Reshaping an antibody interface against ribosomal protein uS17

The target was bacterial uS17, a protein of the small ribosomal subunit. Its sequence: MKNENNKKIGDEVRRSAGNKRVLFGVVVSDKMKNTVVVEVNRLVKHPKYQKYFRVTKRYKADNPGNTKKVGDKVEMEECRPISKDKKFRITNS

The binder was an antibody Fv, numbered sequentially along each chain. Its starting sequences: VH: EVQLVQSGAEVKKPGASVKVSCKASGYRLLLYDMHWVRQAPGQGLEWIGGIDPLYRTTKYRRKFQGRVTMTADTSTSTVYMELSSLRSEDTAVYYCTRTLRPNPNSGLGYWGQGTLVTVSS VL: DVQVTQSPSSLSASVGDRVTITCRSSQSLLDSQGKNALSWYLHKPGKAPQLLIYGASTRASGVPDRFSGSGSGTDFTLTISSLQPEDFATYYCLQSLNGTGTFGQGTKVEIK

Co-folded model of the target and the binder:
Amino acid sequence: MKNENNKKIGDEVRRSAGNKRVLFGVVVSDKMKNTVVVEVNRLVKHPKYQKYFRVTKRYKADNPGNTKKVGDKVEMEECRPISKDKKFRITNS
Amino acid sequence: EVQLVQSGAEVKKPGASVKVSCKASGYRLLLYDMHWVRQAPGQGLEWIGGIDPLYRTTKYRRKFQGRVTMTADTSTSTVYMELSSLRSEDTAVYYCTRTLRPNPNSGLGYWGQGTLVTVSS
Amino acid sequence: DVQVTQSPSSLSASVGDRVTITCRSSQSLLDSQGKNALSWYLHKPGKAPQLLIYGASTRASGVPDRFSGSGSGTDFTLTISSLQPEDFATYYCLQSLNGTGTFGQGTKVEIK
């Protein structure tokens, strides 16, 4: 039975001033220095089936001071690439 | 500053429902779990359930399963608890409470002022 | 549901006494990160509960040093090293494993 209040999971995309993506997710790895892996879930409506499916993506985000740990909910903002695969920074304290 | 402001006291008859609101300010609702706890007169604290607004999932204590519904409205930064089929033993002060940190194991650090729900004939 | 039992249900003590309250869970409260999902609260009539300890042993900000928590797995202890007048209250432990919750029945600490 679907719950009406569960229409969105990991409401993952906003735009900040300056048109940068803002994502919400959960830290799934904190093993790297100043870097976390963040898992972002979103519900995507299948255009043909008209049914919602969960799509999961993982992103590397800058974690200055190593303050975020596995299990933490985070807000992160798209930024200029810090490294090849790291294009987000954590914005919640 | 984090604030949790609850709706006012309610008086209900047995069999009715009550919906208590908890308006959150000073933080982003999606980042923290919200829980509901009550205390009946002369009794200890009782956990009712919790809601994870990020994943829109709920967990309820077994004794309330089927009678309680918790919801979150991110646009108004408000969490609700609705309890149906009220009985006199549901008379209590109801608290909304938020985890201290964005991690569920950080304890319940912030508490609303409480809402008295009285169930009497 | 996880069961949680506090002991004692009540106690009488004088200012300056060392007070020990225990909390026992029907199952281990260690999470997948090896952290204990156990917290302690102080509650006075007419006020919202106050978080004292989380993660079994971490003191919340602003909580005096006389409050300490210990234990792991299924057995936990709250210690007040030297009871102060403002510490006469009811104390609760809460298990919070996997986003659920169970309070102990409470321990009322009264002035002797």

The site spanned several strands and neighboring loops of uS17, where aromatic Phe24 lay near a charged stretch of Asp72, Lys73 and Glu75. Binder residues are marked VH or VL, and unmarked residues are the target's. All structures and changes in binding were computed, and none was checked by experiment.

1. The first candidate was VH Y32F+D33N+Y55H. VH Tyr32 had grazed Lys73, VH Asp33 had salt-bridged it, and VH Tyr55 had touched Val26 and hydrogen-bonded to Asn41. So edited, the binder was predicted to bind less strongly than the starting design, which remained the incumbent. The pose shifted: VH Phe32 met Phe24, VH His55 hydrogen-bonded to the Gly71 backbone, and VH Asn33 held Lys73 by a hydrogen bond. Losing the charge pair may have contributed.

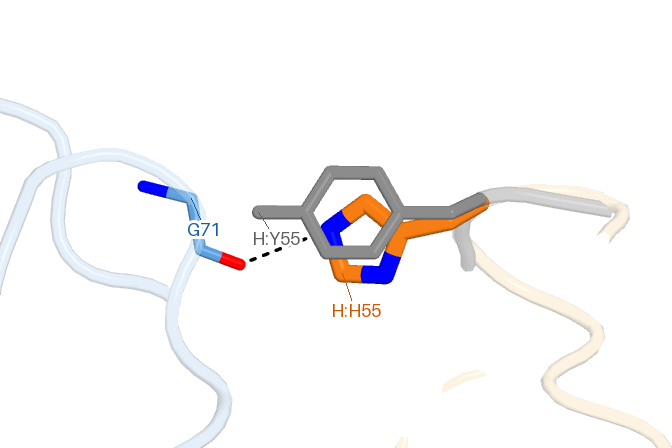
VH Y55H near target Gly71, with the old binder laid onto the new pose (old side chain gray, new orange, target residues blue). Dashes in these pictures mark polar contacts in a single prediction; the text counts only contacts that most of the models share.

2. VH R28Y+Y32D altered CDR-H1, where VH Arg28 had rested on Phe24 and paired with Glu75, and VH Tyr32 had brushed Lys73. These swaps strongly disfavored predicted binding. No reliable pose emerged, though removing Glu75's partner was one plausible cost.

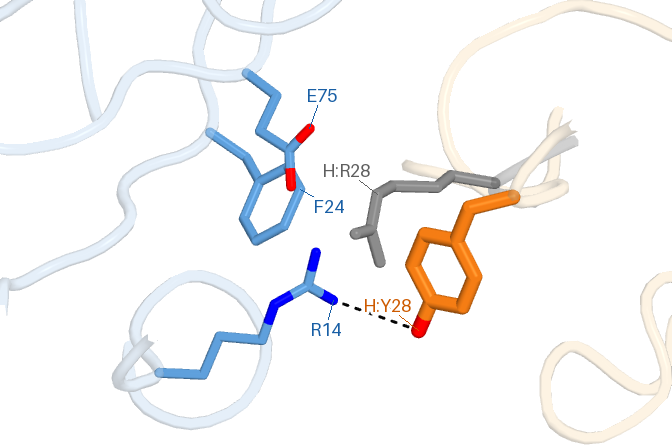
VH R28Y with target Arg14, Phe24 and Glu75.

3. VH R56G + VL Q33N replaced a CDR-H2 arginine with no lasting contact and a CDR-L1 glutamine lying against Val70. Predicted binding was about flat, and the incumbent stayed. VL Asn33 hydrogen-bonded to the Val70 backbone and VH Tyr55 to that of Glu39, perhaps offsetting the lost packing.

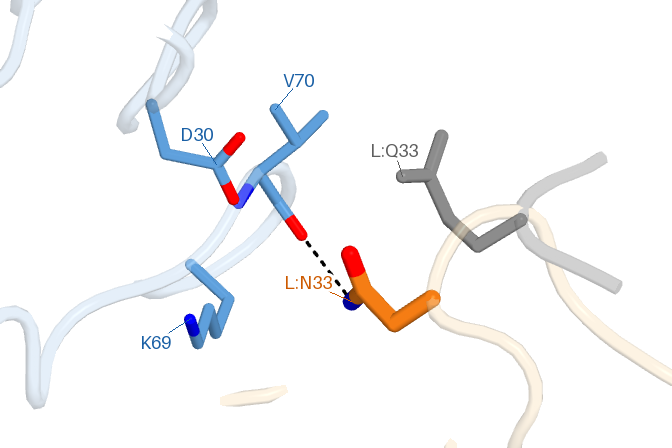
VL Q33N with target Asp30, Lys69 and Val70.

4. VH L54W+P102W+N103Y introduced three aromatics. VH Leu54 had nestled among Gly10, Phe24, Gly25 and Lys73, while in CDR-H3, VH Pro102 had touched Lys73 and VH Asn103 had hydrogen-bonded to Asp72. The candidate was predicted to underperform the incumbent by far. It could not be placed confidently, possibly because the rings crowded the interface.

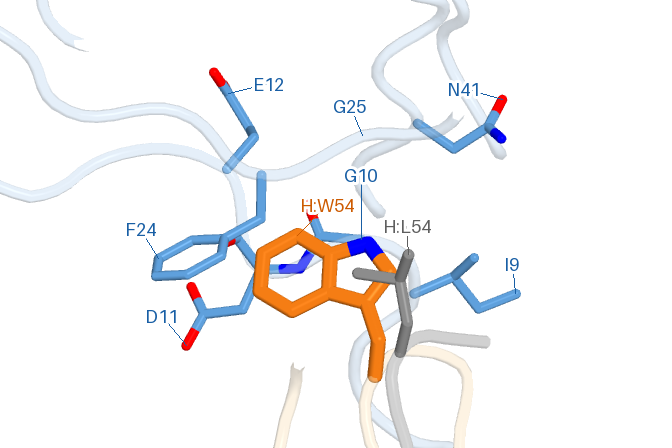
VH L54W laid onto the earlier pose, with target Gly10, Phe24 and Gly25.

5. VH L30Y+R56K changed a CDR-H1 leucine resting on Phe24 and the unengaged CDR-H2 arginine. With both in place, modelled binding fell sharply, leaving no dependable pose. Extra bulk beside Phe24 seemed a likelier cause than the conservative lysine, but neither was tried alone.

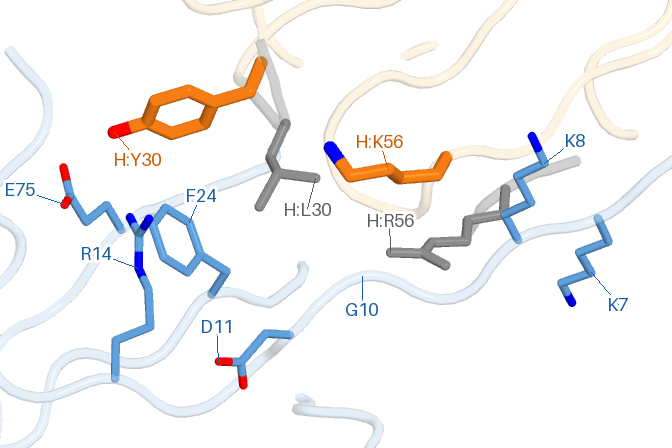
VH L30Y+R56K with target Asp11, Arg14 and Phe24.

6. VH D33E+T57L lengthened an acid paired with Lys73 and replaced a CDR-H2 threonine lacking steady contacts. This binder was expected to bind less strongly. Neither new residue engaged the target, and the pose moved, with VH Arg101 gaining a salt bridge to Asp72 while VH Arg28 lost its packing. The Lys73 pairing apparently depended on length as well as charge.

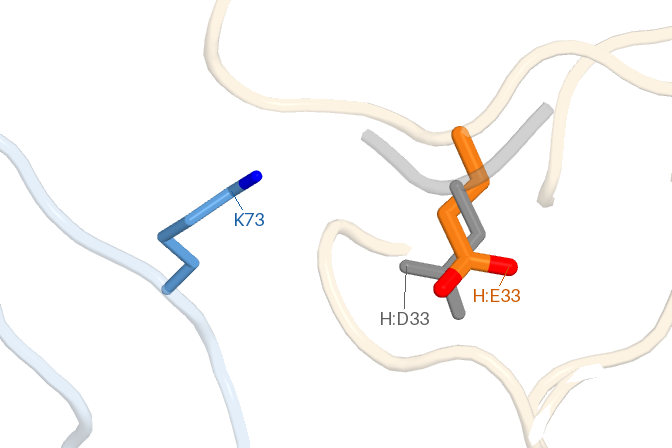
VH D33E with target Lys73.

7. VH L30G+L54F replaced two leucines that had both leaned on Phe24. The pair heavily disfavored computed binding, and no trustworthy pose remained. Glycine presumably removed nonpolar surface, while phenylalanine may have fitted poorly in leucine's space.

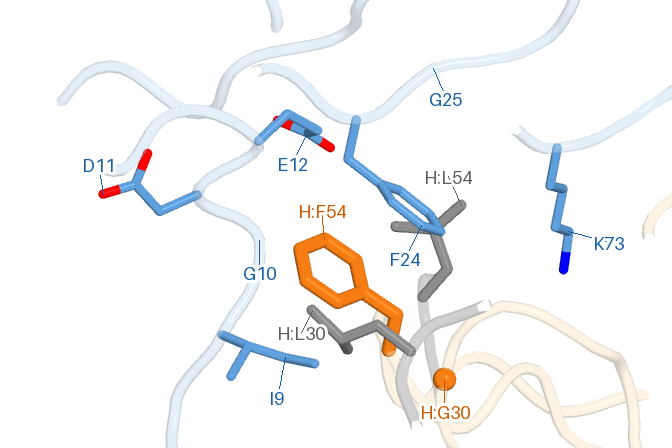
VH L30G+L54F with target Phe24, Gly25 and Lys73.

8. VH R28I+L54I exchanged Glu75's salt-bridge partner and the leucine beside Gly10, Phe24, Gly25 and Lys73. Predicted binding came out roughly flat, and neither swap was kept. Both isoleucines touched Phe24, but the Glu75 bridge and Gly10 contact disappeared. New contacts, including a salt bridge from VH Arg56 to Asp11, may have compensated.

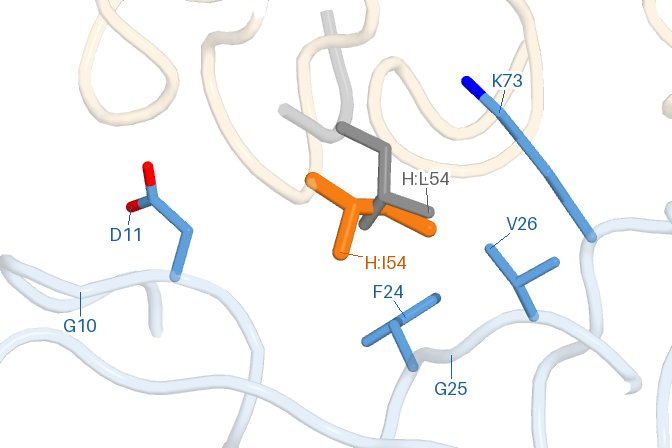
VH L54I with target Phe24, Gly25 and Lys73.

9. VH Y55T+P102D removed the ring against Val26 and Asn41 and the proline against Lys73. In the predictions, the candidate greatly underperformed the incumbent and had no convincing pose. An acid near Lys73 might seem attractive, but proline's packing and rigidity may have mattered more, as may the lost tyrosine.

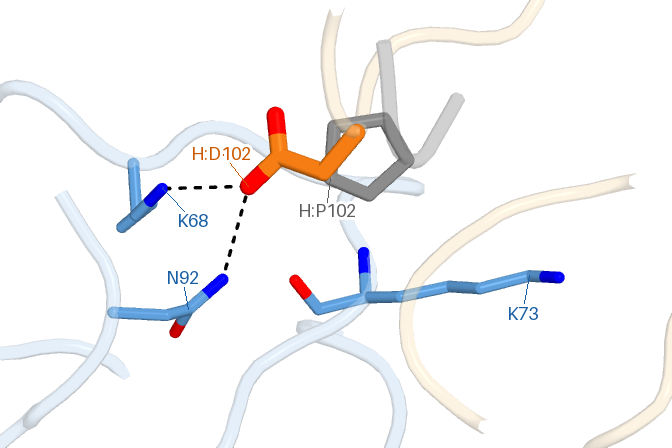
VH P102D with target Lys68, Lys73 and Asn92.

10. VH L30T+Y32L+N103G altered residues that had, respectively, touched Phe24, skimmed Lys73 and hydrogen-bonded to Asp72. With these swaps, predicted binding dropped steeply. No pose was secure enough to interpret, although trimming several contacts together could have left too little to anchor the binder.

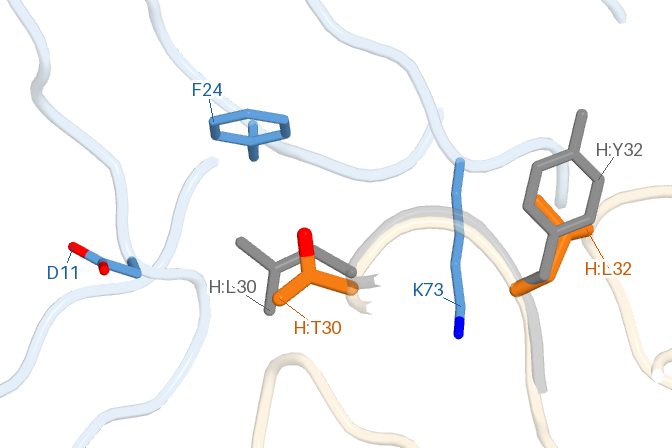
VH L30T+Y32L laid onto the earlier pose, with target Asp11, Phe24 and Lys73.

11. VH R56Q+N103Y replaced the unengaged arginine and the asparagine bonded to Asp72. The edited binder was predicted to bind less strongly. VH Gln56 reached Ile9, and VH Tyr103 lay against Gly71 and Asp72. Covering a carboxylate without hydrogen-bonding to it was possibly a poor trade.

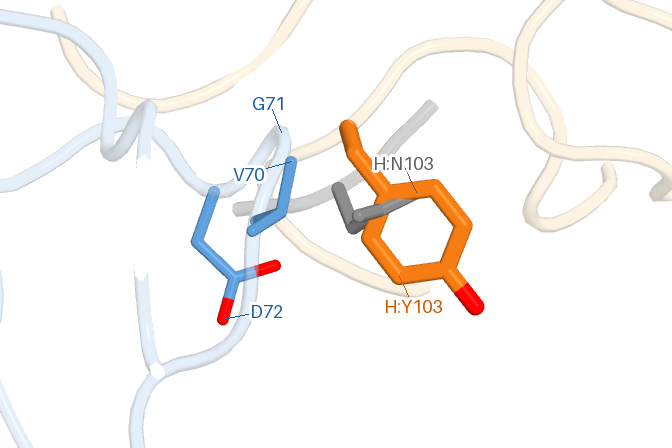
VH N103Y with target Val70, Gly71 and Asp72.

12. VH R28K+P53Y+N103K changed the arginine on Phe24 and Glu75, a CDR-H2 proline grazing Lys73, and Asp72's hydrogen-bond partner. Together they favored predicted binding, and the candidate became the incumbent. VH Lys28 preserved arginine's contacts, VH Tyr53 made no stable ones, and VH Lys103 salt-bridged Asp72. That new charge pair was the likeliest contributor, though it was not isolated.

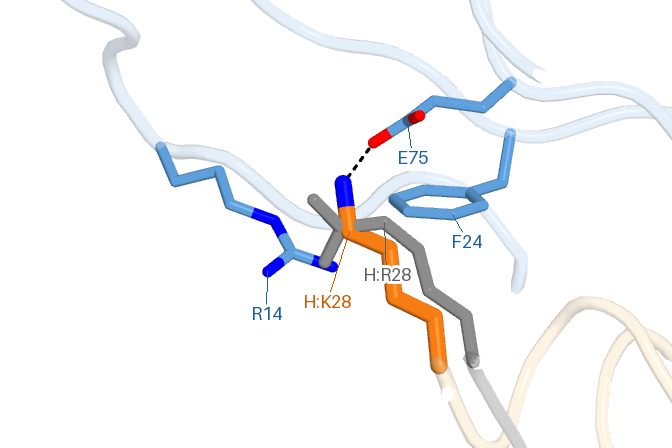
VH R28K with target Arg14, Phe24 and Glu75.

13. VH Y53P+Y55L restored proline in place of the idle tyrosine and replaced the ring against Val26 and Asn41. Computed binding was up, and both swaps were carried forward. VH Pro53 again brushed Lys73, the VH Leu55 backbone hydrogen-bonded to Arg54, and VL Gln33 lost its packing on Val70. A better CDR-H2 shape might explain the gain.

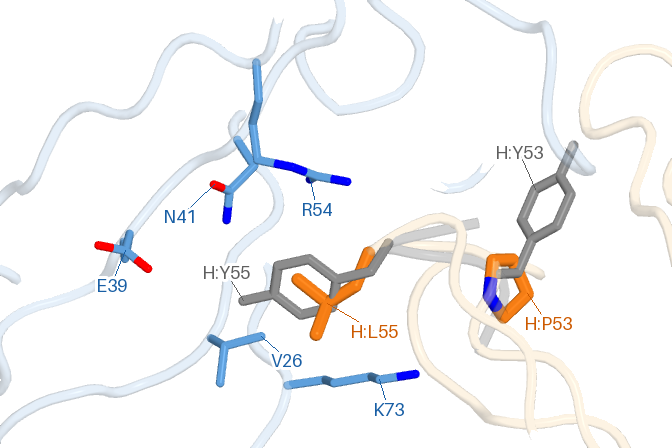
VH Y53P+Y55L with target Val26, Asn41, Arg54 and Lys73.

14. VH Y32F+G107P changed the tyrosine skimming Lys73 and a CDR-H3 glycine without steady contacts. The candidate was predicted to outperform the incumbent and replaced it. Neither swap added contacts, while VH Lys28 lost packing on Glu75 and VH Leu55 its hydrogen bond. The contacts therefore did not explain the gain; proline may have stiffened the loop.

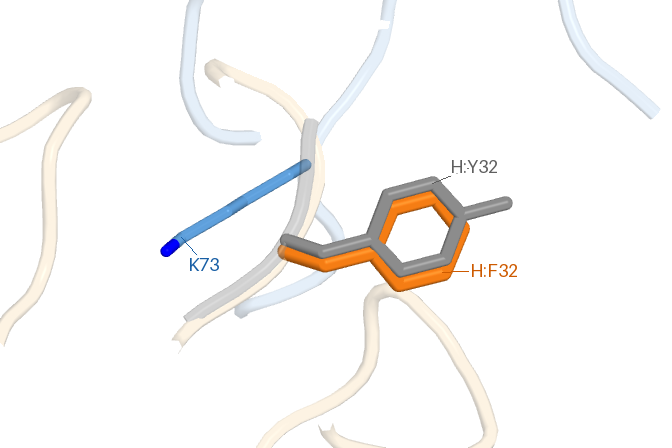
VH Y32F with target Lys73.

15. VH R56G+K103S + VL Q33N came next. By now VH Arg56 paired with Glu12 and touched Leu43, near the like-charged Arg54; VH Lys103 bridged to Asp72, and VL Gln33 grazed Lys69 and Val70. With the swaps in place, predicted binding fell. Both salt bridges vanished, a likely cause. Two of these swaps had been tolerated in candidate 3, but VH Arg56 then had no steady contact to lose.

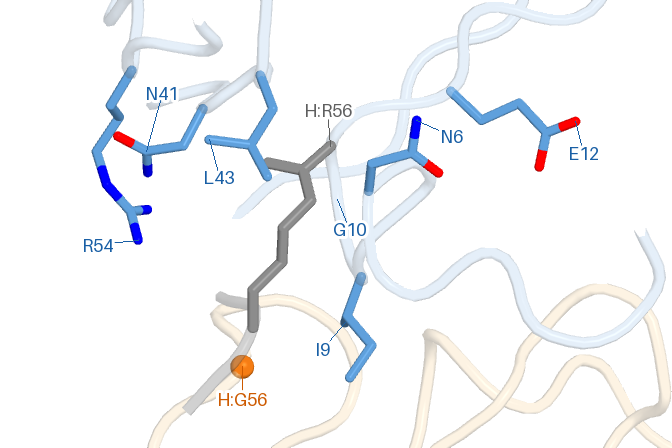
VH R56G with target Glu12, Leu43 and Arg54.

16. VH L30Y+T57I replaced the leucine now touching Glu12 and Phe24, plus the unengaged threonine. This binder was expected to bind less strongly. VH Tyr30 spread onto Gly10 and Asp11 and hydrogen-bonded to the Glu12 backbone, but VH Arg56 lost its bridge to Glu12. That loss may have outweighed the broader contact.

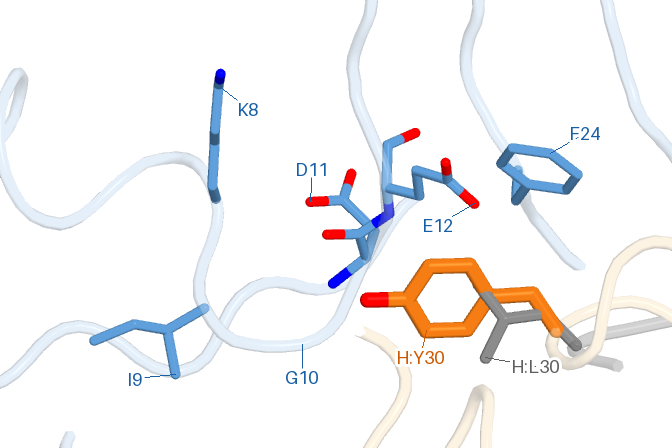
VH L30Y with target Gly10, Asp11, Glu12 and Phe24.

17. VH D52N+R56Y neutralized the CDR-H2 salt-bridge partners of Lys73 and Glu12. The predicted influence on binding was about neutral, so the incumbent stood. VH Asn52 hydrogen-bonded to Lys73, and VH Tyr56 lay against Ile9 and Leu43. Nonpolar packing and relief of repulsion from Arg54 perhaps balanced the lost bridges.

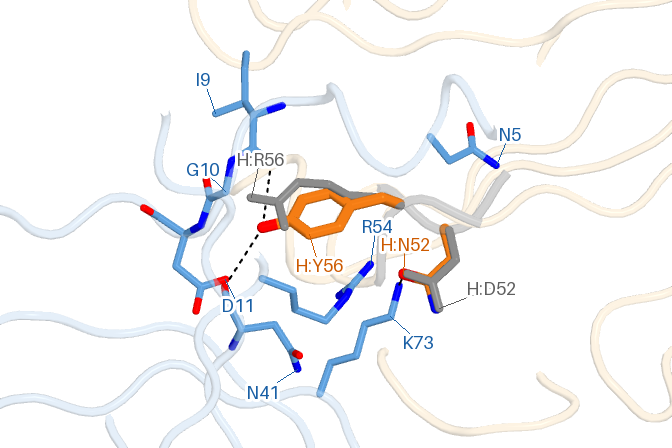
VH D52N+R56Y with target Ile9, Arg54 and Lys73.

The best design was candidate 14, which carried VH R28K+Y32F+Y55L+N103K+G107P and was predicted to bind far better than the start, in a confidently modelled pose. Its sequences: VH: EVQLVQSGAEVKKPGASVKVSCKASGYKLLLFDMHWVRQAPGQGLEWIGGIDPLLRTTKYRRKFQGRVTMTADTSTSTVYMELSSLRSEDTAVYYCTRTLRPKPNSPLGYWGQGTLVTVSS VL: DVQVTQSPSSLSASVGDRVTITCRSSQSLLDSQGKNALSWYLHKPGKAPQLLIYGASTRASGVPDRFSGSGSGTDFTLTISSLQPEDFATYYCLQSLNGTGTFGQGTKVEIK

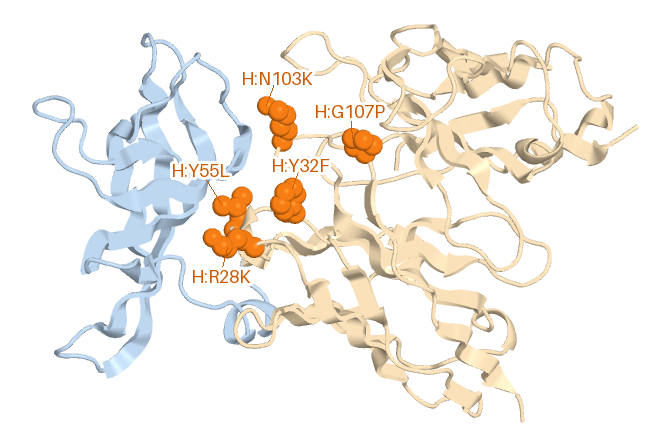
The final complex, with the target pale blue, the binder pale orange and side chains differing from the start as orange spheres.

Overall, the predictions favored aliphatic side chains around Phe24: leucine at VH 30 and leucine, or perhaps isoleucine, at VH 54. VH Leu31 reached from Phe24 to Lys73, Val74, Glu75 and Asn92 but was never varied. Around this core they favored complementary charges, with VH Asp33 and VH Asp52 on Lys73, VH Lys103 on Asp72 and VH Lys28 on Glu75, while VH Pro102 held Lys73 through packing and a backbone hydrogen bond. The charges at VH 28, 52 and 56 appeared negotiable when other contacts replaced them. Since swaps always came in groups, the cautions were tentative: the predictions argued against aromatics at VH 30 or 54, shrinking VH 30, altering VH Asp33 or VH Pro102, and leaving Asp72 without a polar partner.